Interviewer: The site on our target, primosomal replication protein N from a Gammaproteobacteria bacterium, mixes leucine and proline with glutamines and charges of both signs. How does an antibody Fv cover the greasy parts while satisfying the polar ones?

The target is: MVVNPGNGGQPDNQLVLTGQLLKSAEVRTTPAGIPIARFVIAHQSRRSEAGQVRDVECRMSVVASGQALSAAVRQQPPGTWLKVTGFLSRAGYRAPDLRVALHALKIETVEIPVE

The starting Fv is: VH: EVQLQQSGPELVQPGASVKISCKTSGYNLKNFIMHWVKQSHGKSLEWIGGIKVHTDKTSYKQSFKDKATLTVDKSSSTAYMELNSLTSEDSAVYYCATLWFLYWGQGTLVTVSA VL: DILLTQSPAILSVSPGERVSFSCRASQSIDDKLHWFQQRINGSPRLLIEYADELESGIPSRFSGSGSGTDFTLTINSVESEDIADYYCQQRSWDRATFGSGTKLEIK

Designer: That is a question of both shape and chemistry. Every structure and outcome here is computed, with each swap's effect inferred from a modelled interface rather than measured. Numbering is sequential along each chain, and each mutant is built on and compared with the incumbent, the best design so far.

Interviewer: Take VH Trp100Tyr + VL Trp93Met. In CDR-H3, Trp100 rests against target Ala42 and Arg59; in CDR-L3, Trp93 lies on target Gln44.

Designer: The calculation favors the pair, which becomes the incumbent. Tyr100 hydrogen-bonds to target Gln20 and packs against Leu22, Ala42 and Gln44, while Met93 keeps the Gln44 contact. A ring tipped with a hydroxyl plausibly suits this mixed surface, though either swap could supply the gain.

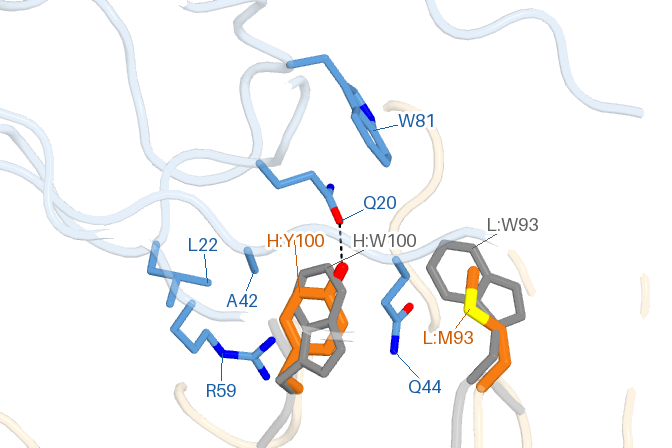
VH Trp100Tyr + VL Trp93Met near target Gln20, Leu22, Ala42 and Gln44, with old side chains gray, new ones orange and target residues blue. Each close-up shows one of several predicted models, with close polar atoms joined by dashes; some don't hold up in repeat predictions, and the text doesn't count them.

Interviewer: What about VH Tyr100His + VL Tyr50Gln + VL Met93Tyr? Tyr100 and Met93 sit as you describe, and Tyr50, in CDR-L2, hydrogen-bonds to target Glu57 and lies against it and Arg59.

Designer: This is computed to be strongly unfavorable. His100 still bonds to target Gln20 but leaves Leu22, Gln50 holds only the backbone of target Glu57, and Tyr93 touches target Gln44 and Arg46. The salt bridge from VL Glu55 to target Lys23 also goes. Hydrogen bonds alone may not make up for lost packing.

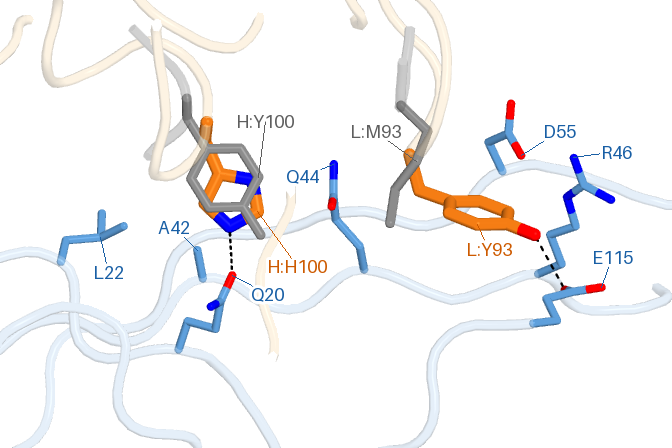
VH Tyr100His + VL Met93Tyr with target Gln20, Leu22, Gln44 and Arg46.

Interviewer: And VH Lys57His + VH Tyr100Ile + VL Tyr50Glu? Lys57 has no stable target contact, while the tyrosines engage the target's Gln20 patch and Glu57, respectively.

Designer: The calculation strongly disfavors it. His57 stays clear, Ile100 only grazes the patch, and Glu50 puts a negative charge beside target Glu57. Poor filling and repulsion probably both contribute.

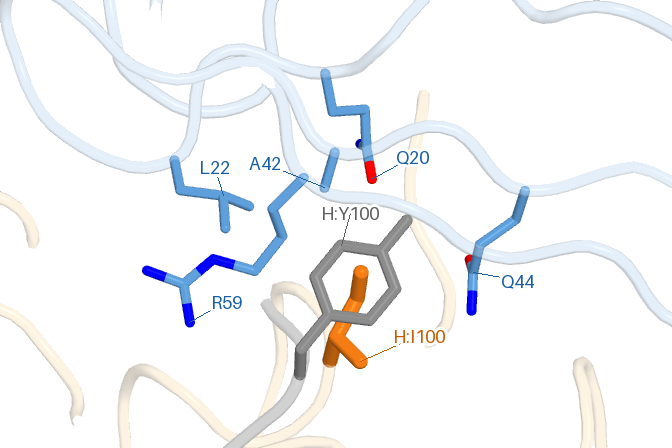
VH Tyr100Ile with target Gln20, Leu22, Ala42 and Gln44.

Interviewer: How about VH Tyr100Phe + VL Tyr50Asn, replacing the residues that hydrogen-bond to target Gln20 and Glu57?

Designer: It is computed to be unfavorable. Phe100 keeps the packing but has no hydroxyl for target Gln20, and Asn50 loses contact, perhaps being too short. The two costs cannot be separated.

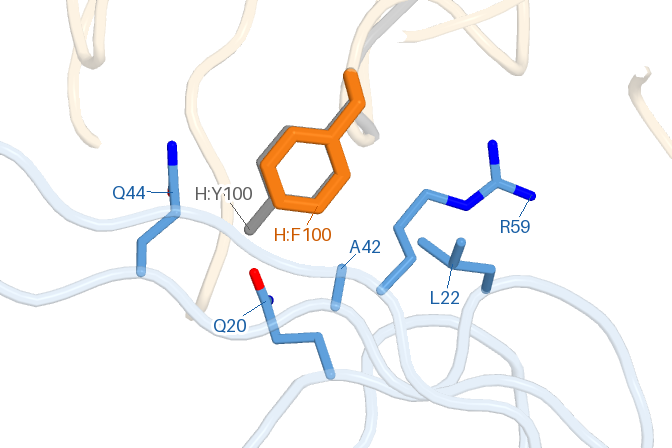
VH Tyr100Phe beside target Gln20, Leu22, Ala42 and Gln44.

Interviewer: Consider VH Tyr103Phe + VL Tyr50Val. Tyr103, in CDR-H3, hydrogen-bonds to the backbone of target Leu22 and packs against Pro78; Tyr50 covers target Glu57 and Arg59.

Designer: That pair is strongly disfavored by the calculation. Phe103 merely brushes target Leu22, and Val50 makes no lasting contact. VH Leu99 also slips off target Pro78 and Gly79, and the salt bridge to target Lys23 disappears, suggesting that the tyrosines help seat their neighbors.

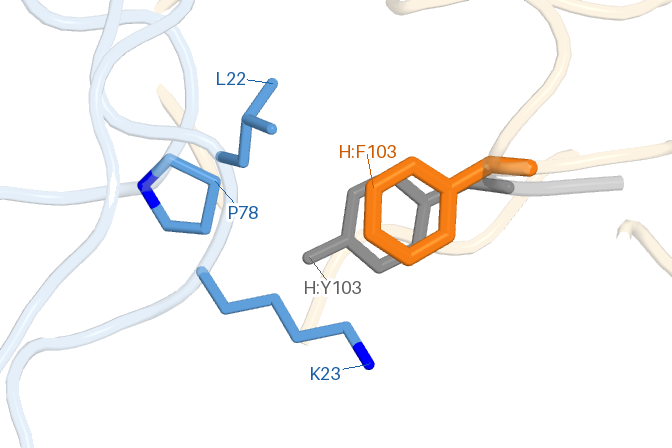
VH Tyr103Phe with target Leu22, Lys23 and Pro78.

Interviewer: What of VH Tyr27His + VH Leu99Ile? Tyr27, in CDR-H1, touches target Pro77, and Leu99, in CDR-H3, nestles among target Gln20, Leu22, Pro78 and Gly79.

Designer: The computed effect is strongly unfavorable. His27 sits against target Pro78, and Ile99 keeps Leu22 and Pro78 but loses Gln20 and Gly79. Isoleucine branches nearer the backbone and may fit less well, although His27 could share the blame.

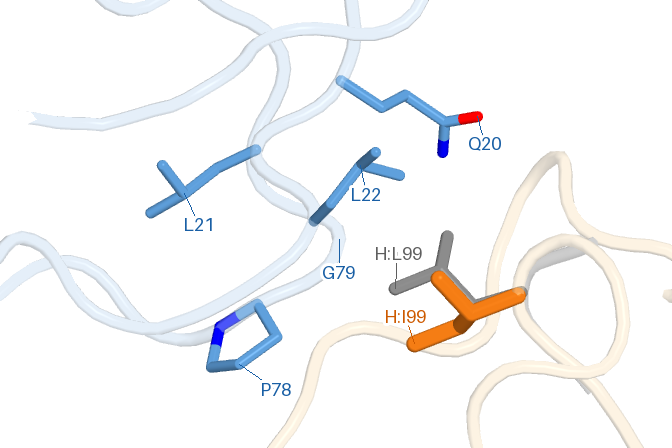
VH Leu99Ile among target Gln20, Leu22, Pro78 and Gly79.

Interviewer: Then VL Glu55Asp, in CDR-L2, where the glutamate forms a salt bridge with target Lys23?

Designer: It is favored by the calculation and joins the incumbent. Asp55 makes the same bridge, so the contacts do not explain the gain. A shorter side chain might give up less freedom when it pairs.

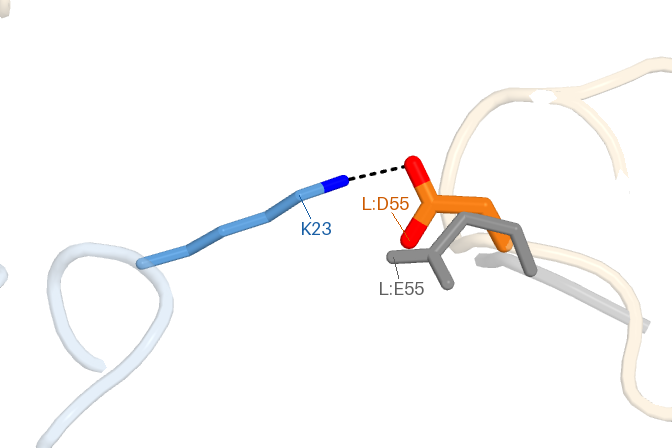
VL Glu55Asp beside target Lys23.

Interviewer: What happens with VH Leu99Phe + VH Tyr100Asn + VL Asp55Ser? The first two residues flank target Gln20 and Leu22, and the third pairs with target Lys23.

Designer: The calculation strongly disfavors this mutant and gives no reliable pose, so I cannot describe new contacts. Enlarging one side chain, shrinking its neighbor and removing a charge may together be too disruptive.

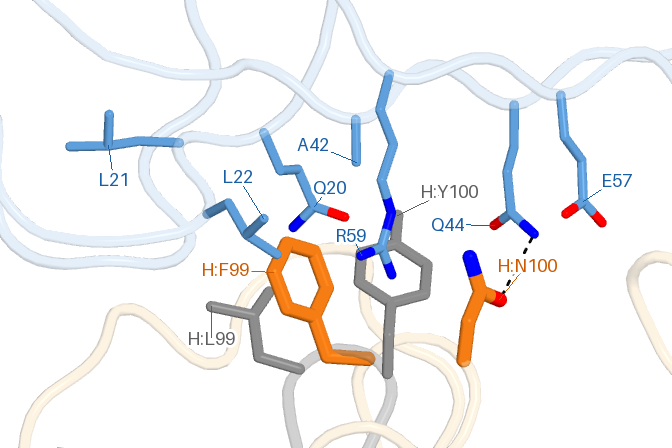
VH Leu99Phe + VH Tyr100Asn with target Gln20, Leu22, Ala42 and Gln44.

Interviewer: And VH Asn31Ser + VH Tyr103Lys? Asn31, in CDR-H1, skims target Gln20, Trp81, Ile112 and Val114, while Tyr103 holds the target's Leu22 backbone and Pro78.

Designer: This is computed to be strongly unfavorable. Ser31 gains hydrogen bonds to target Gln20, Gly79 and Trp81, but Lys103 loses contact and VH Leu99 comes off target Leu22 and Pro78. Those losses seem to outweigh the new bonds.

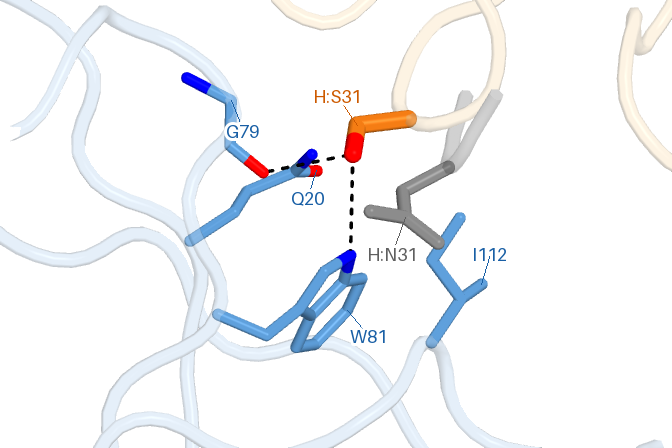
VH Asn31Ser with target Gln20, Gly79, Trp81 and Ile112.

Interviewer: How does VL Asp55Leu fare, replacing the partner of target Lys23?

Designer: The calculation disfavors it. Leu55 finds no stable contact, and neighboring VL Ser56 loses its hydrogen bonds to target Lys23. This lone swap suggests that the acid both pairs with the lysine and positions it for the serine.

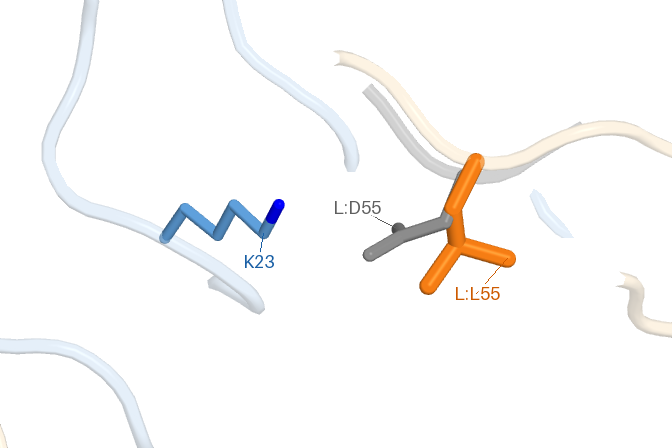
VL Asp55Leu near target Lys23.

Interviewer: What about VH Asn28Gly + VL Asp52Thr? Asn28, in CDR-H1, makes a backbone-to-backbone hydrogen bond with target Pro78; Asp52, in CDR-L2, has no regular partner on the target.

Designer: The pair is computed to be about neutral, so the incumbent stays. Neither new residue holds a contact, which suggests that the backbone bond is dispensable here.

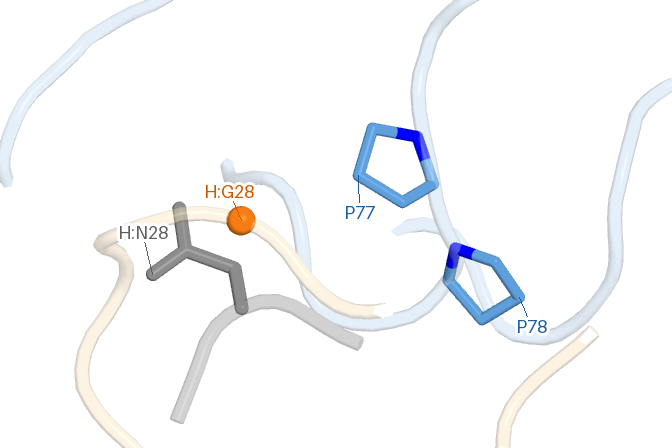
VH Asn28Gly beside target Pro77 and Pro78.

Interviewer: And VH Asn28Gly + VH Asp56Gly + VL Ile29Val? Asn28 has that bond to target Pro78, while Asp56 in CDR-H2 and Ile29 in CDR-L1 make no steady target contact.

Designer: The calculation is essentially indifferent, and nothing is carried forward. None of the replacements engages the target, and losing the bond again has no evident cost.

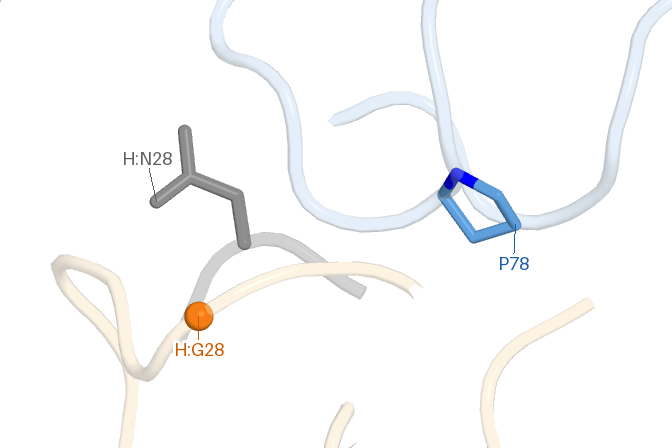
VH Asn28Gly near target Pro78.

Interviewer: Take VH Lys52Asn + VH His54Met, in CDR-H2. Lys52 lies against target Glu115 and bonds to its backbone; His54 grazes target Pro113 and Val114.

Designer: This comes out roughly neutral, leaving the incumbent in place. Asn52 lets go, while Met54 and VH Thr55 settle against target Val114. The changes may cancel, or this tail of the target may matter little.

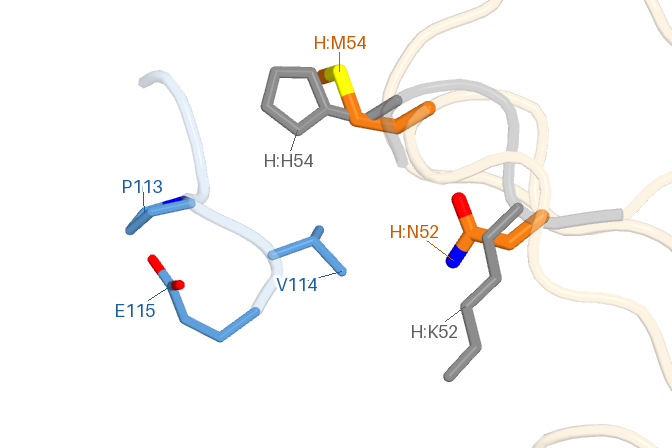
VH Lys52Asn + VH His54Met with target Pro113, Val114 and Glu115.

Interviewer: What of VH Asn28Gly + VH Leu29Gly + VH Val53Ala? Of these residues in CDR-H1 and CDR-H2, only Asn28 steadily contacts the target, at the Pro78 backbone.

Designer: It is computed to be favorable, and all three swaps enter the incumbent. Gly28 keeps the backbone bond this time, while Gly29 and Ala53 stay off the target. VH Tyr27 gains a hydrogen bond to target Gln20, and VH Lys30 loses its salt bridge to target Glu111. Smaller side chains may let CDR-H1 resettle. Since the other mutants with Gly28 are neutral, that swap alone is an unlikely explanation.

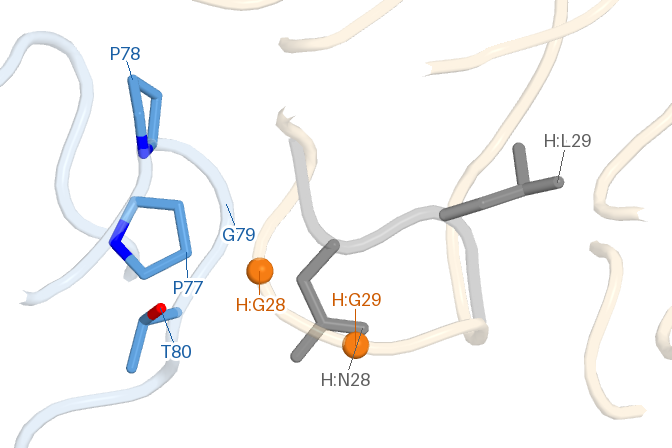
VH Asn28Gly + VH Leu29Gly along target Pro77, Pro78, Gly79 and Thr80.

Interviewer: How about VH Gly28Asn + VH Tyr100Phe + VL Met93Leu? Gly28 bonds to target Pro78, Tyr100 now bonds to both target Gln20 and Gln44, and Met93 touches the target's Asp55.

Designer: The calculation disfavors it. Asn28 adds contacts with target Gly79 and Thr80, and Leu93 touches target Gln44 and Asp55. But Phe100, though still packed, bonds to neither glutamine, and VH Tyr27 also loses target Gln20. That again points to the hydroxyl at VH 100, without isolating it.

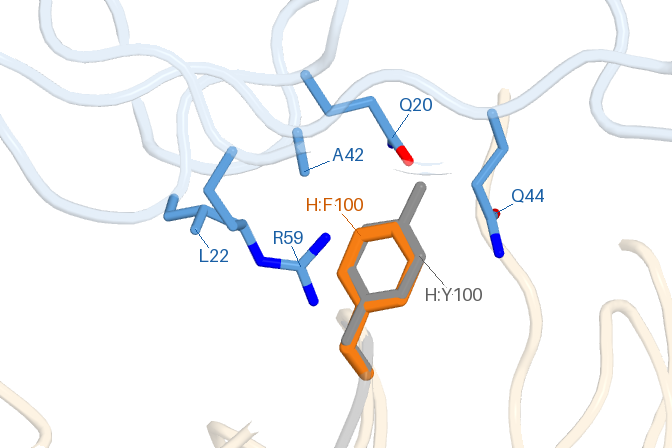
VH Tyr100Phe with target Gln20, Leu22, Ala42 and Gln44.

Interviewer: And VH Tyr103Leu + VL Lys32Ser? Tyr103 spans target Leu22 and Pro78, and Lys32, in CDR-L1, forms a salt bridge with target Glu57.

Designer: That is computed to be unfavorable. Both new residues lose touch with the target, and VH Tyr100 drops its bond to target Gln44. Neither replacement appears to have the reach or chemistry of the original.

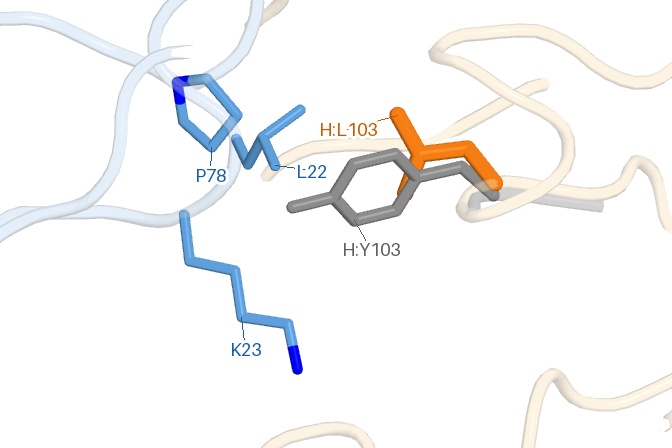
VH Tyr103Leu with target Leu22, Lys23 and Pro78.

Interviewer: Which design comes out best overall?

Designer: The one carrying VH Asn28Gly + Leu29Gly + Val53Ala + Trp100Tyr and VL Glu55Asp + Trp93Met. The calculation strongly favors it over the start and models its interface confidently, though real binding is unknown.

Its sequence is: VH: EVQLQQSGPELVQPGASVKISCKTSGYGGKNFIMHWVKQSHGKSLEWIGGIKAHTDKTSYKQSFKDKATLTVDKSSSTAYMELNSLTSEDSAVYYCATLYFLYWGQGTLVTVSA VL: DILLTQSPAILSVSPGERVSFSCRASQSIDDKLHWFQQRINGSPRLLIEYADELDSGIPSRFSGSGSGTDFTLTINSVESEDIADYYCQQRSMDRATFGSGTKLEIK

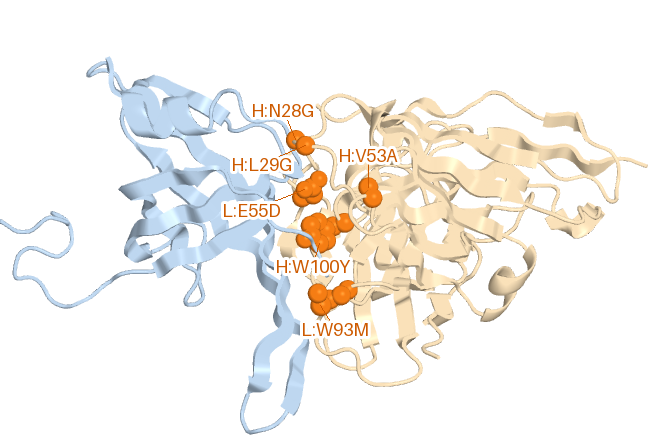
The whole final complex, with the target pale blue, the binder pale orange and side chains that differ from the start as orange spheres.

Interviewer: So what does this target want from a binder?

Designer: The predictions favor a CDR-H3 that combines packing with hydrogen bonds around target Gln20, Leu22 and Pro78. That means leucine at VH 99, tyrosine at VH 100 to reach the glutamines, and tyrosine at VH 103 for the Leu22 backbone. For the charged patches, they favor VL Tyr50 across target Glu57 and Arg59, with VL Lys32 pairing with that glutamate. Target Lys23 is best met by an acid at VL 55, aspartate over glutamate, supported by VL Ser56. Small residues at VH 28, 29 and 53 are favored as a group, and CDR-H2 looks tolerant.

They argue against stripping those tyrosines of their rings or hydroxyls, reshaping VH Leu99, placing an acid beside target Glu57, or leaving target Lys23 unpaired. Only the preferences at VL 55 rest on single swaps; the rest are inferred from combinations.